Biochemist: The target is a phosphopantetheine-binding protein from Corynebacterium: MTEENAVNNHTNEPQLTRESMKAGVGKIMNIPADQVEENESLVDQGLDSLRLVTLIEEWRTDGADIDFHAFLEADTLNEWYELLHI

The starting binder is an antibody Fv: VH: QVQLVQSGAEVRKPGASVKVSCKASGDGFGIHIFSWVRQAPGQGLEWMGSILPIVDVTAYAQKFQGRVTITADESTSTAYMELSSLRSEDTAIYYCARDGGLRSPLGSWGKGTLVTVSS VL: DIQMTQSPSTLSASIGDRVTITCRASEGIKNRLAWYQQKPGKAPKLLIYKASTLQSGAPSRFSGSGSGTDFTLTISSLQPDDFATYYCQQAASLTGTFGGGTKLEIK

A model of the two together, with the target as the first chain:
């Protein structure tokens, strides 16, 4: 009973994936997702403070559990994946 | 170019509190990081804490944890620093400063606010 | 909090000298290091950020180098306007510990 309920609780949570996050970065920077480099500095690729905060807030509003302090310190999209364990 | 206008000099007795304001004149108040840095007479720069107003995220130096409160009001584009339980060694110039963008630290500085703590 | 150890605390030099000031972080901070100049009675002024990027308007005789824990500010040919106190800062997004400062004096 309780184990099935715990498993079912996870099926309704919004989920960020590497694909959706990479696409989000591409969209906010107005470039195709496949041109977003996952191991390069997001700042050097053109992600400024406004775009960064806008993107993180969109994901938090969609229900993602994002630690802003940790995300602000990360340099790359791969580091964001690590913070989210994806 | 942002201009940071700080409130005027303050005189306080030991044990009191002081609240210093920093009004930003430029765009994008909420998405910039505002920092408070103090400098006692003849001493170096001392970071006290910072805030990112749009998400109300703060960080404080360990030395000031529990005595300093940093807040921001987006409607007036004003950051605040309140220091409680004042001591004579808190006599200093208190600067506010703003980042110049992500990974571009304190590029804009206020002129400072002198806080004098004396009996 | 990260500790920032700056040396020397005081440096005497002559106009035209090459000057080097060092800063060491207590743990790795990548390139997140800024340098500031401060003259008496004035607010600090940003010179260098990201360890080596010269701030717009700063003189080209200033350069920064280093990564990880060890950082250097260099003035290639000292000018009269350069006699001031210099501070390094660990420049994370929200945290910003300063070094103790280096007072650069004439002679």
């Amino acid at each position: 009973m309780t184990e099935e309920n715990a498993v079912n609780n996870h099926t309704n949570e919004p989920q960020l994936t590497r694909e959706s996050m990479k696409a989000g970065v591409g969209k906010i920077m107005n470039i195709p997702a496949d041109q977003v480099e996952e191991n390069e500095s997001l700042v050097d690729q053109g992600l400024d403070s406004l775009r960064l905060v806008t993107l993180i807030e969109e994901w938090r509003t969609d229900g993602a559990d994002i630690d802003f302090h940790a995300f602000l310190e990360a340099d790359t999209l791969n580091e964001w994946y690590e913070l989210l364990h994806i | 170019q942002v201009q940071l206008v700080q409130s005027g000099a303050e005189v306080r007795k030991p044990g009191a509190s002081v609240k210093v304001s920093c009004k930003a004149s430029g765009d994008g108040f909420g998405i910039h990081i505002f920092s408070w840095v103090r400098q006692a007479p003849g001493q170096g720069l001392e970071w006290m804490g910072s805030i990112l107003p749009i998400v109300d995220v703060t960080a404080y130096a360990q030395k000031f944890q529990g005595r300093v409160t940093i807040t921001a009001d987006e409607s007036t584009s004003t950051a605040y620093m309140e220091l409680s339980s004042l001591r004579s060694e808190d006599t200093a110039i208190y600067y506010c400063a703003r980042d110049g963008g992500l990974r571009s630290p304190l590029g804009s500085w206020g002129k400072g606010t002198l806080v004098t703590v004396s009996s | 909090d990260i500790q920032m150890t700056q040396s020397p605390s005081t440096l005497s030099a002559s106009i035209g000298d090459r000057v080097t000031i060092t800063c060491r972080a207590s743990e790795g901070i990548k390139n997140r290091l800024a340098w500031y100049q401060q003259k008496p009675g004035k607010a600090p002024k940003l010179l260098i950020y990201k360890a080596s990027t010269l701030q717009s308007g700063a003189p080209s005789r200033f350069s920064g180098s280093g990564s990880g824990t060890d950082f250097t500010l260099t003035i290639s040919s000292l000018q009269p306007d350069d006699f001031a106190t210099y501070y390094c800062q660990q420049a994370a997004s929200l945290t910003g510990t300063f070094g103790g400062g280096t007072k650069l004096e004439i002679k």

How does it sit?

Structural biologist: All structures and outcomes here are computed, not measured. Numbering is sequential along each chain, with H: and L: marking the binder's heavy and light chains; unprefixed residues are the target's.

The heavy-chain loops cover a hydrophobic patch: H:Ile31 meets Leu50, CDR-H2 meets Val53, Phe68 and Leu72, and H:Leu102 meets Val43 and Leu52. Nearby acidic residues form salt bridges with H:Arg103, L:Lys30, L:Arg32 and L:Lys50. This design is our initial reference.

Biochemist: Would L:p.Ala92His likely compromise the binder's hold?

Structural biologist: Yes, the predicted hold weakens. L:Ala92, in CDR-L3, only grazes Glu73, and with histidine the complex cannot be placed reliably. Perhaps there is too little room for a ring. The reference stays.

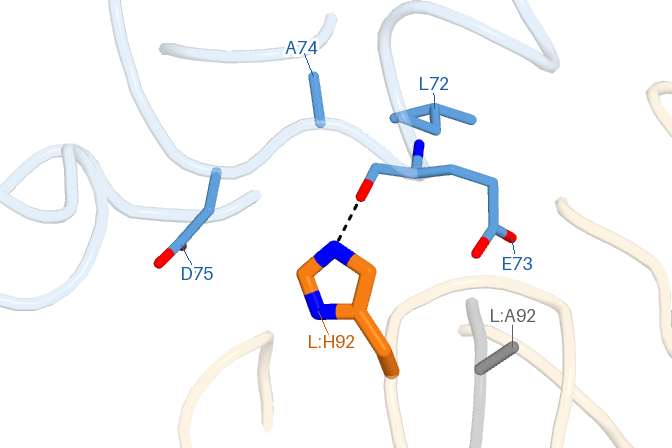
L:p.Ala92His near target Leu72 to Asp75, with the old side chain gray, the new one orange and target residues blue. Each close-up shows one of several predicted models, with close polar atoms joined by dashes; only those that persist from model to model count as bonds in the text.

Biochemist: Does the H:p.Gly100Leu + L:p.Arg32Tyr mutant lose affinity?

Structural biologist: No, it gains predicted affinity and becomes the reference. In CDR-L1, arginine's salt bridges to Glu73 and Asp75 give way to a tyrosine that lies against Asp75 and hydrogen-bonds to it and Ser41. Position H:100, in CDR-H3, makes no lasting contact either way. Elsewhere, H:Leu102 gains Leu47, H:Arg103 gains Val43, and the H:Ile31 backbone bonds to Ser49. The fit may be closer overall, but neither replacement can be credited alone.

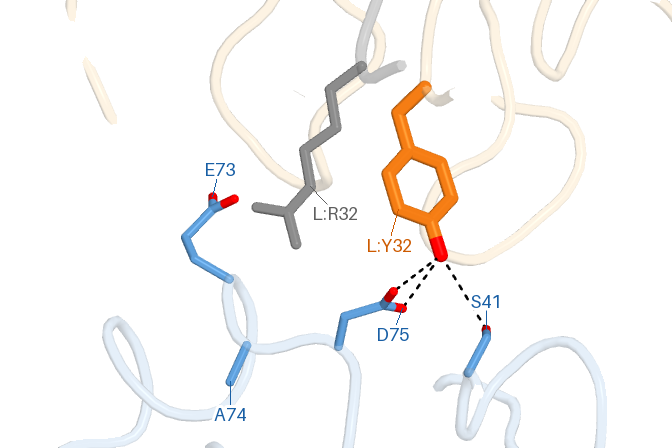
L:p.Arg32Tyr with target Ser41, Glu73 and Asp75.

Biochemist: After H:p.Leu52Ile + L:p.Tyr32Asp, does the binder attach better?

Structural biologist: No, it is predicted to attach far less well, with no dependable arrangement, so we keep the reference. H:Leu52 rested on Phe68 and Leu72, and isoleucine's earlier branching might fit them poorly. Aspartate removes the tyrosine ring and puts negative charge near Asp75, where repulsion is plausible.

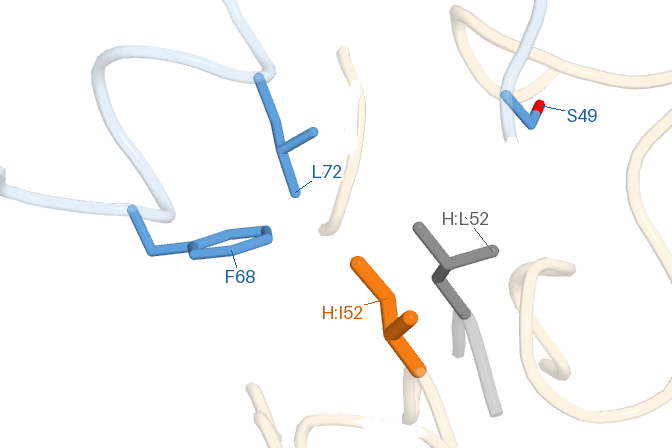
H:p.Leu52Ile with target Ser49, Phe68 and Leu72.

Biochemist: Is H:p.Ile31Val + H:p.Ile54Thr likely to gain or lose affinity?

Structural biologist: Likely neither; predicted affinity holds. Valine in CDR-H1 keeps the backbone bond to Ser49 and the contact with Leu50, and also leans on Ser49. Threonine in CDR-H2 still meets Val53. Smaller branched side chains apparently suffice here, but the reference stands.

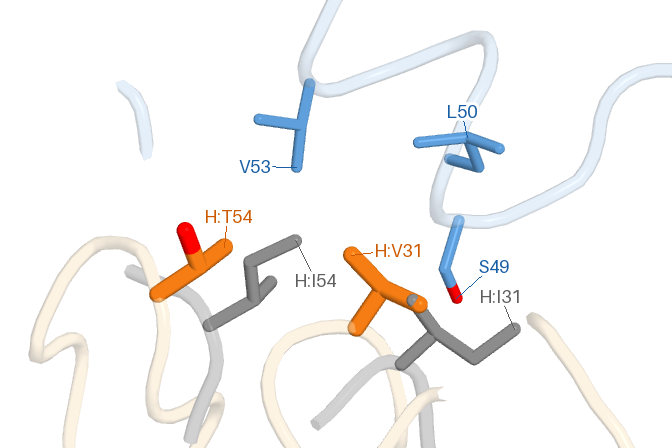
H:p.Ile31Val and H:p.Ile54Thr with target Ser49, Leu50 and Val53.

Biochemist: Would you expect H:p.Leu102Arg + L:p.Thr95Ile to loosen the hold?

Structural biologist: Yes, the predicted hold loosens greatly, and the mutant is dropped. H:Leu102 nestled among Val43, Leu47, Asp48, Ser49 and Leu52, while L:Thr95 merely brushed Glu73. No trustworthy complex emerges afterwards. Pushing a long, charged side chain into that largely hydrophobic pocket is the likelier cause, though the pair cannot be separated.

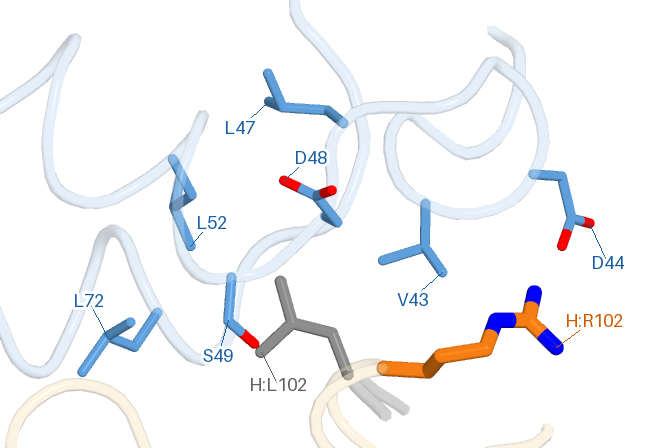
H:p.Leu102Arg with target Val43, Leu47, Asp48, Ser49 and Leu52.

Biochemist: Is the L:p.Ser93Ala mutant a better binder than the reference?

Structural biologist: No, they are predicted to be on par, and serine stays. Alanine loses the hydrogen bond to the Leu72 backbone, but rests against Leu72 and Glu73 and keeps its own backbone bond to Glu73. The hydroxyl therefore seems dispensable.

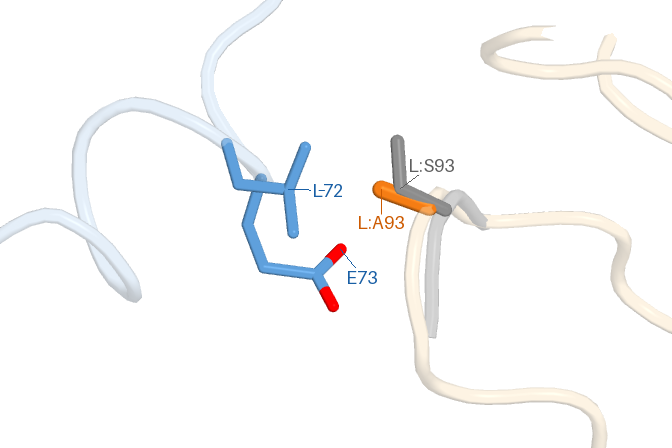
L:p.Ser93Ala with target Leu72 and Glu73.

Biochemist: Would H:p.Asp99Asn + H:p.Arg103Lys likely compromise the hold?

Structural biologist: Unlikely; the predicted hold tightens, making this the reference. Lysine keeps arginine's bond to the Glu73 backbone and still lies against Asp75, but loses the salt bridge and the Val43 contact. Neither residue at H:99 steadily touches the target. Removing a negative charge near an acidic surface could help, but the contacts do not explain the gain.

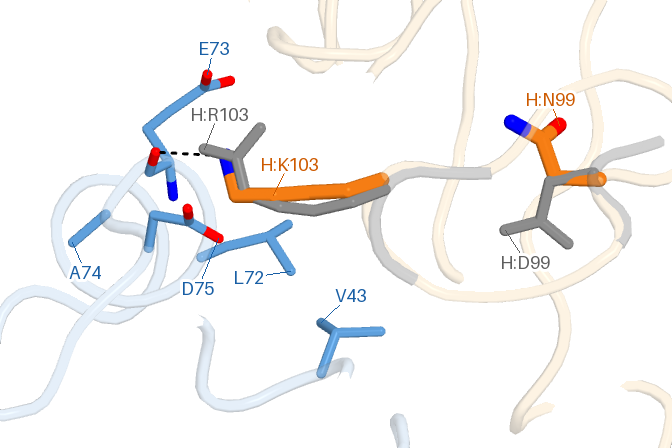
H:p.Arg103Lys and H:p.Asp99Asn with target Val43, Glu73 and Asp75.

Biochemist: Does H:p.Asn99Ile + H:p.Lys103Arg lose affinity?

Structural biologist: Yes, much predicted affinity is lost, so the reference stays. Arginine bridges to Asp75, touches Val43 and bonds to the backbone of Leu72, Glu73 and Ala74. However, H:Leu102 loses Leu47 and Asp48, and H:Ile31 loses its bond to Ser49. H:Ile99 stays clear of the target, so I suspect an altered CDR-H3 shape that seats the leucine less well.

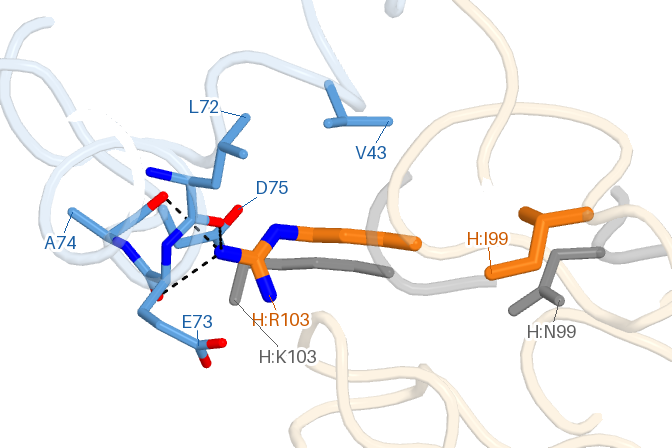
H:p.Lys103Arg and H:p.Asn99Ile with target Val43 and Leu72 to Asp75.

Biochemist: Does the binder attach better with L:p.Tyr32Ile + L:p.Lys50Trp?

Structural biologist: No, predicted attachment is far poorer, and neither is kept. Tyrosine's bonds to Ser41 and Asp75 disappear, as does the CDR-L2 lysine's salt bridge to Asp44. Neither hydrophobic newcomer finds a steady partner on this polar surface. H:Leu102 again loses Leu47 and Asp48, and H:Ile31 its Ser49 bond. New bonds from H:Leu102 to Ser49 and from H:Lys103 to Ala74 and Asp75 apparently cannot compensate.

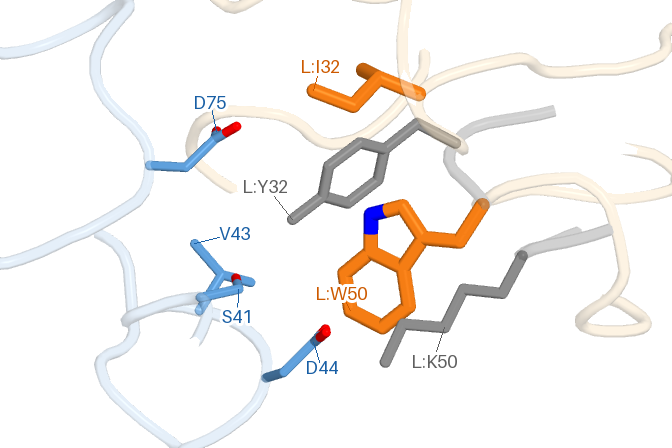
L:p.Tyr32Ile and L:p.Lys50Trp with target Ser41, Asp44 and Asp75.

Biochemist: Is H:p.Lys103Arg alone likely to gain or lose affinity?

Structural biologist: It is predicted to lose affinity, so lysine stays. Arginine keeps lysine's contacts and adds a salt bridge to Asp75, while L:Lys30 gains one to Glu79. Yet H:Leu102 loses Leu47, suggesting that the bulkier tip disturbs neighbouring packing. Lysine thus probably contributed to the earlier gain, and H:Ile99 probably deepened the loss when paired with arginine.

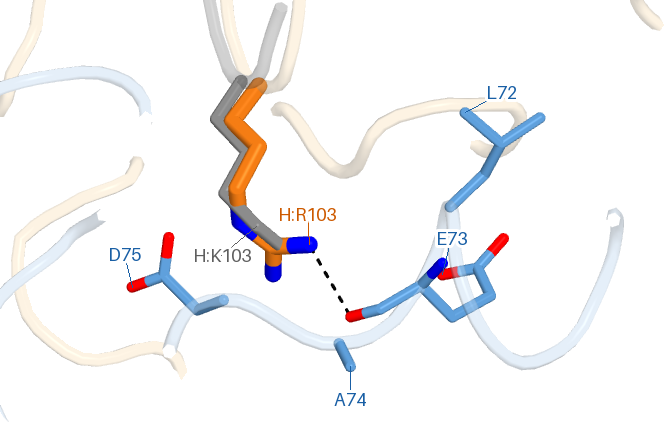
H:p.Lys103Arg with target Leu72 to Asp75.

Biochemist: Would you expect H:p.Lys103His + L:p.Lys30Tyr to loosen the hold?

Structural biologist: Yes, the predicted hold loosens sharply, with no convincing placement, and the reference is unchanged. H:Lys103 reached the Glu73 backbone and Asp75, and L:Lys30 bridged to Asp75. Histidine is mostly neutral and tyrosine uncharged, so the acidic patch probably misses two flexible, positive partners.

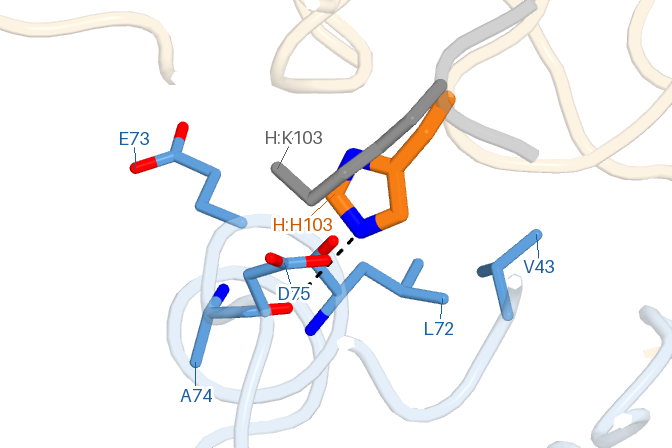
H:p.Lys103His with target Val43, Glu73 and Asp75.

Biochemist: Is H:p.Leu102Tyr + H:p.Lys103Val a better binder than the reference?

Structural biologist: No, it is predicted to be much poorer and is set aside. Tyrosine keeps Val43 and Leu52 and reaches Leu72, but abandons Leu47, Asp48 and Ser49, perhaps because its ring sits differently in the pocket. Valine touches Asp75, but its side chain cannot bond to the Glu73 backbone. L:Tyr32 also loses its bond to Asp75, although L:Ser93 gains one to the Leu72 backbone.

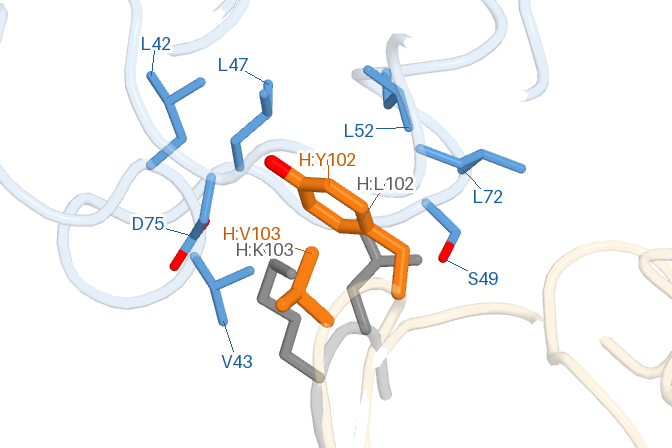
H:p.Leu102Tyr and H:p.Lys103Val with target Val43, Leu47, Leu52, Leu72 and Asp75.

Biochemist: Would L:p.Thr95Lys likely compromise the hold?

Structural biologist: Unlikely; the predicted hold tightens, and this mutant becomes the reference. Neither side chain at this CDR-L3 position makes lasting contact, so the contacts offer no explanation. Longer-range attraction to the acidic target, or an effect on loop shape, is possible.

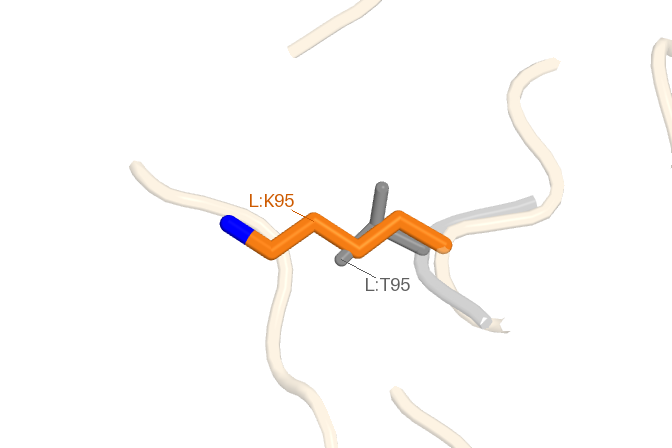
L:p.Thr95Lys, with no target residue near enough to be drawn.

Biochemist: Does H:p.Leu102Met + L:p.Lys30Thr lose affinity?

Structural biologist: Yes, predicted affinity falls steeply, so we retain the reference. Methionine keeps most of leucine's pocket contacts but misses Leu47. Threonine, short and neutral, loses both the packing and the salt bridge with Asp75, and L:Ser93 loses a bond to Glu73. Either replacement could be responsible.

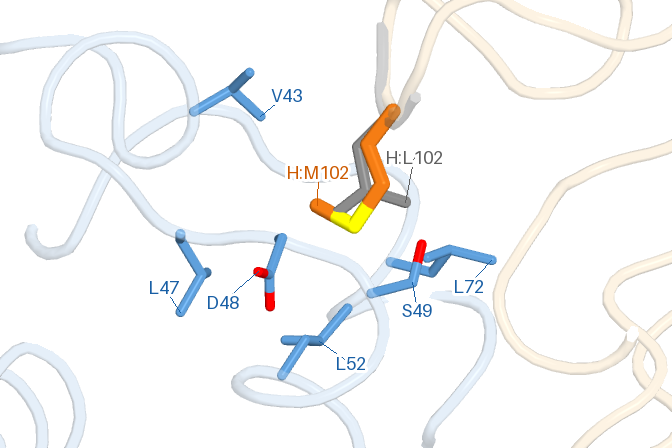
H:p.Leu102Met with target Val43, Leu47, Asp48, Ser49 and Leu52.

Biochemist: After H:p.Ile54Phe + L:p.Lys50Asn, does the binder attach better?

Structural biologist: No, it is predicted to attach less well and is not adopted. Phenylalanine rests on Val53, which isoleucine only skims in the reference, but asparagine gives up the Asp44 salt bridge and finds no substitute. The lost charge pair may outweigh the added packing.

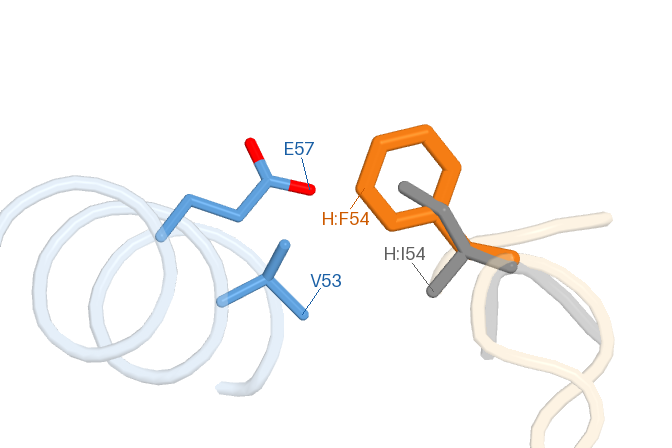
H:p.Ile54Phe with target Val53 and Glu57.

Biochemist: Which design comes out best overall?

Structural biologist: The one carrying H:p.Asp99Asn + H:p.Gly100Leu + H:p.Arg103Lys + L:p.Arg32Tyr + L:p.Thr95Lys. It is predicted to bind far better than the start, with a confidently modelled interface: VH: QVQLVQSGAEVRKPGASVKVSCKASGDGFGIHIFSWVRQAPGQGLEWMGSILPIVDVTAYAQKFQGRVTITADESTSTAYMELSSLRSEDTAIYYCARNLGLKSPLGSWGKGTLVTVSS VL: DIQMTQSPSTLSASIGDRVTITCRASEGIKNYLAWYQQKPGKAPKLLIYKASTLQSGAPSRFSGSGSGTDFTLTISSLQPDDFATYYCQQAASLKGTFGGGTKLEIK

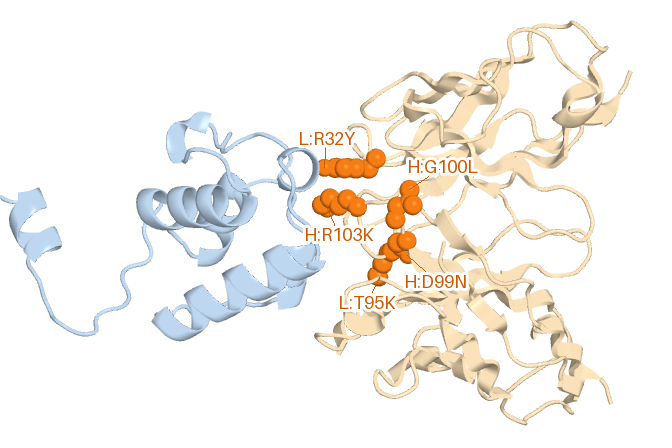
The whole final complex, with the target pale blue, the binder pale orange and side chains that differ from the start as orange spheres.

Biochemist: What does this target want from a binder?

Structural biologist: The predictions favor leucine at H:102, filling the pocket lined by Val43, Leu47 and Leu52, with H:Val55 and H:Val57 covering Phe68 and L:Leu94 on Leu72. On the acidic side, they favor lysine over arginine at H:103, tyrosine at L:32 bonding to Ser41 and Asp75, and lysines at L:30 and L:50 pairing with Asp75 and Asp44. H:31, H:54 and L:93 tolerate smaller side chains. Away from direct contact, L:Lys95 helps, while H:Asn99 and H:Leu100 appear only in favorable pairs.

They argue against histidine at L:92, isoleucine at H:99, aspartate or isoleucine at L:32, replacing H:Leu102, and removing the contacting lysines, though most of that evidence comes from paired replacements. Extra salt bridges are no guarantee of better predicted binding, particularly when the leucine's packing suffers.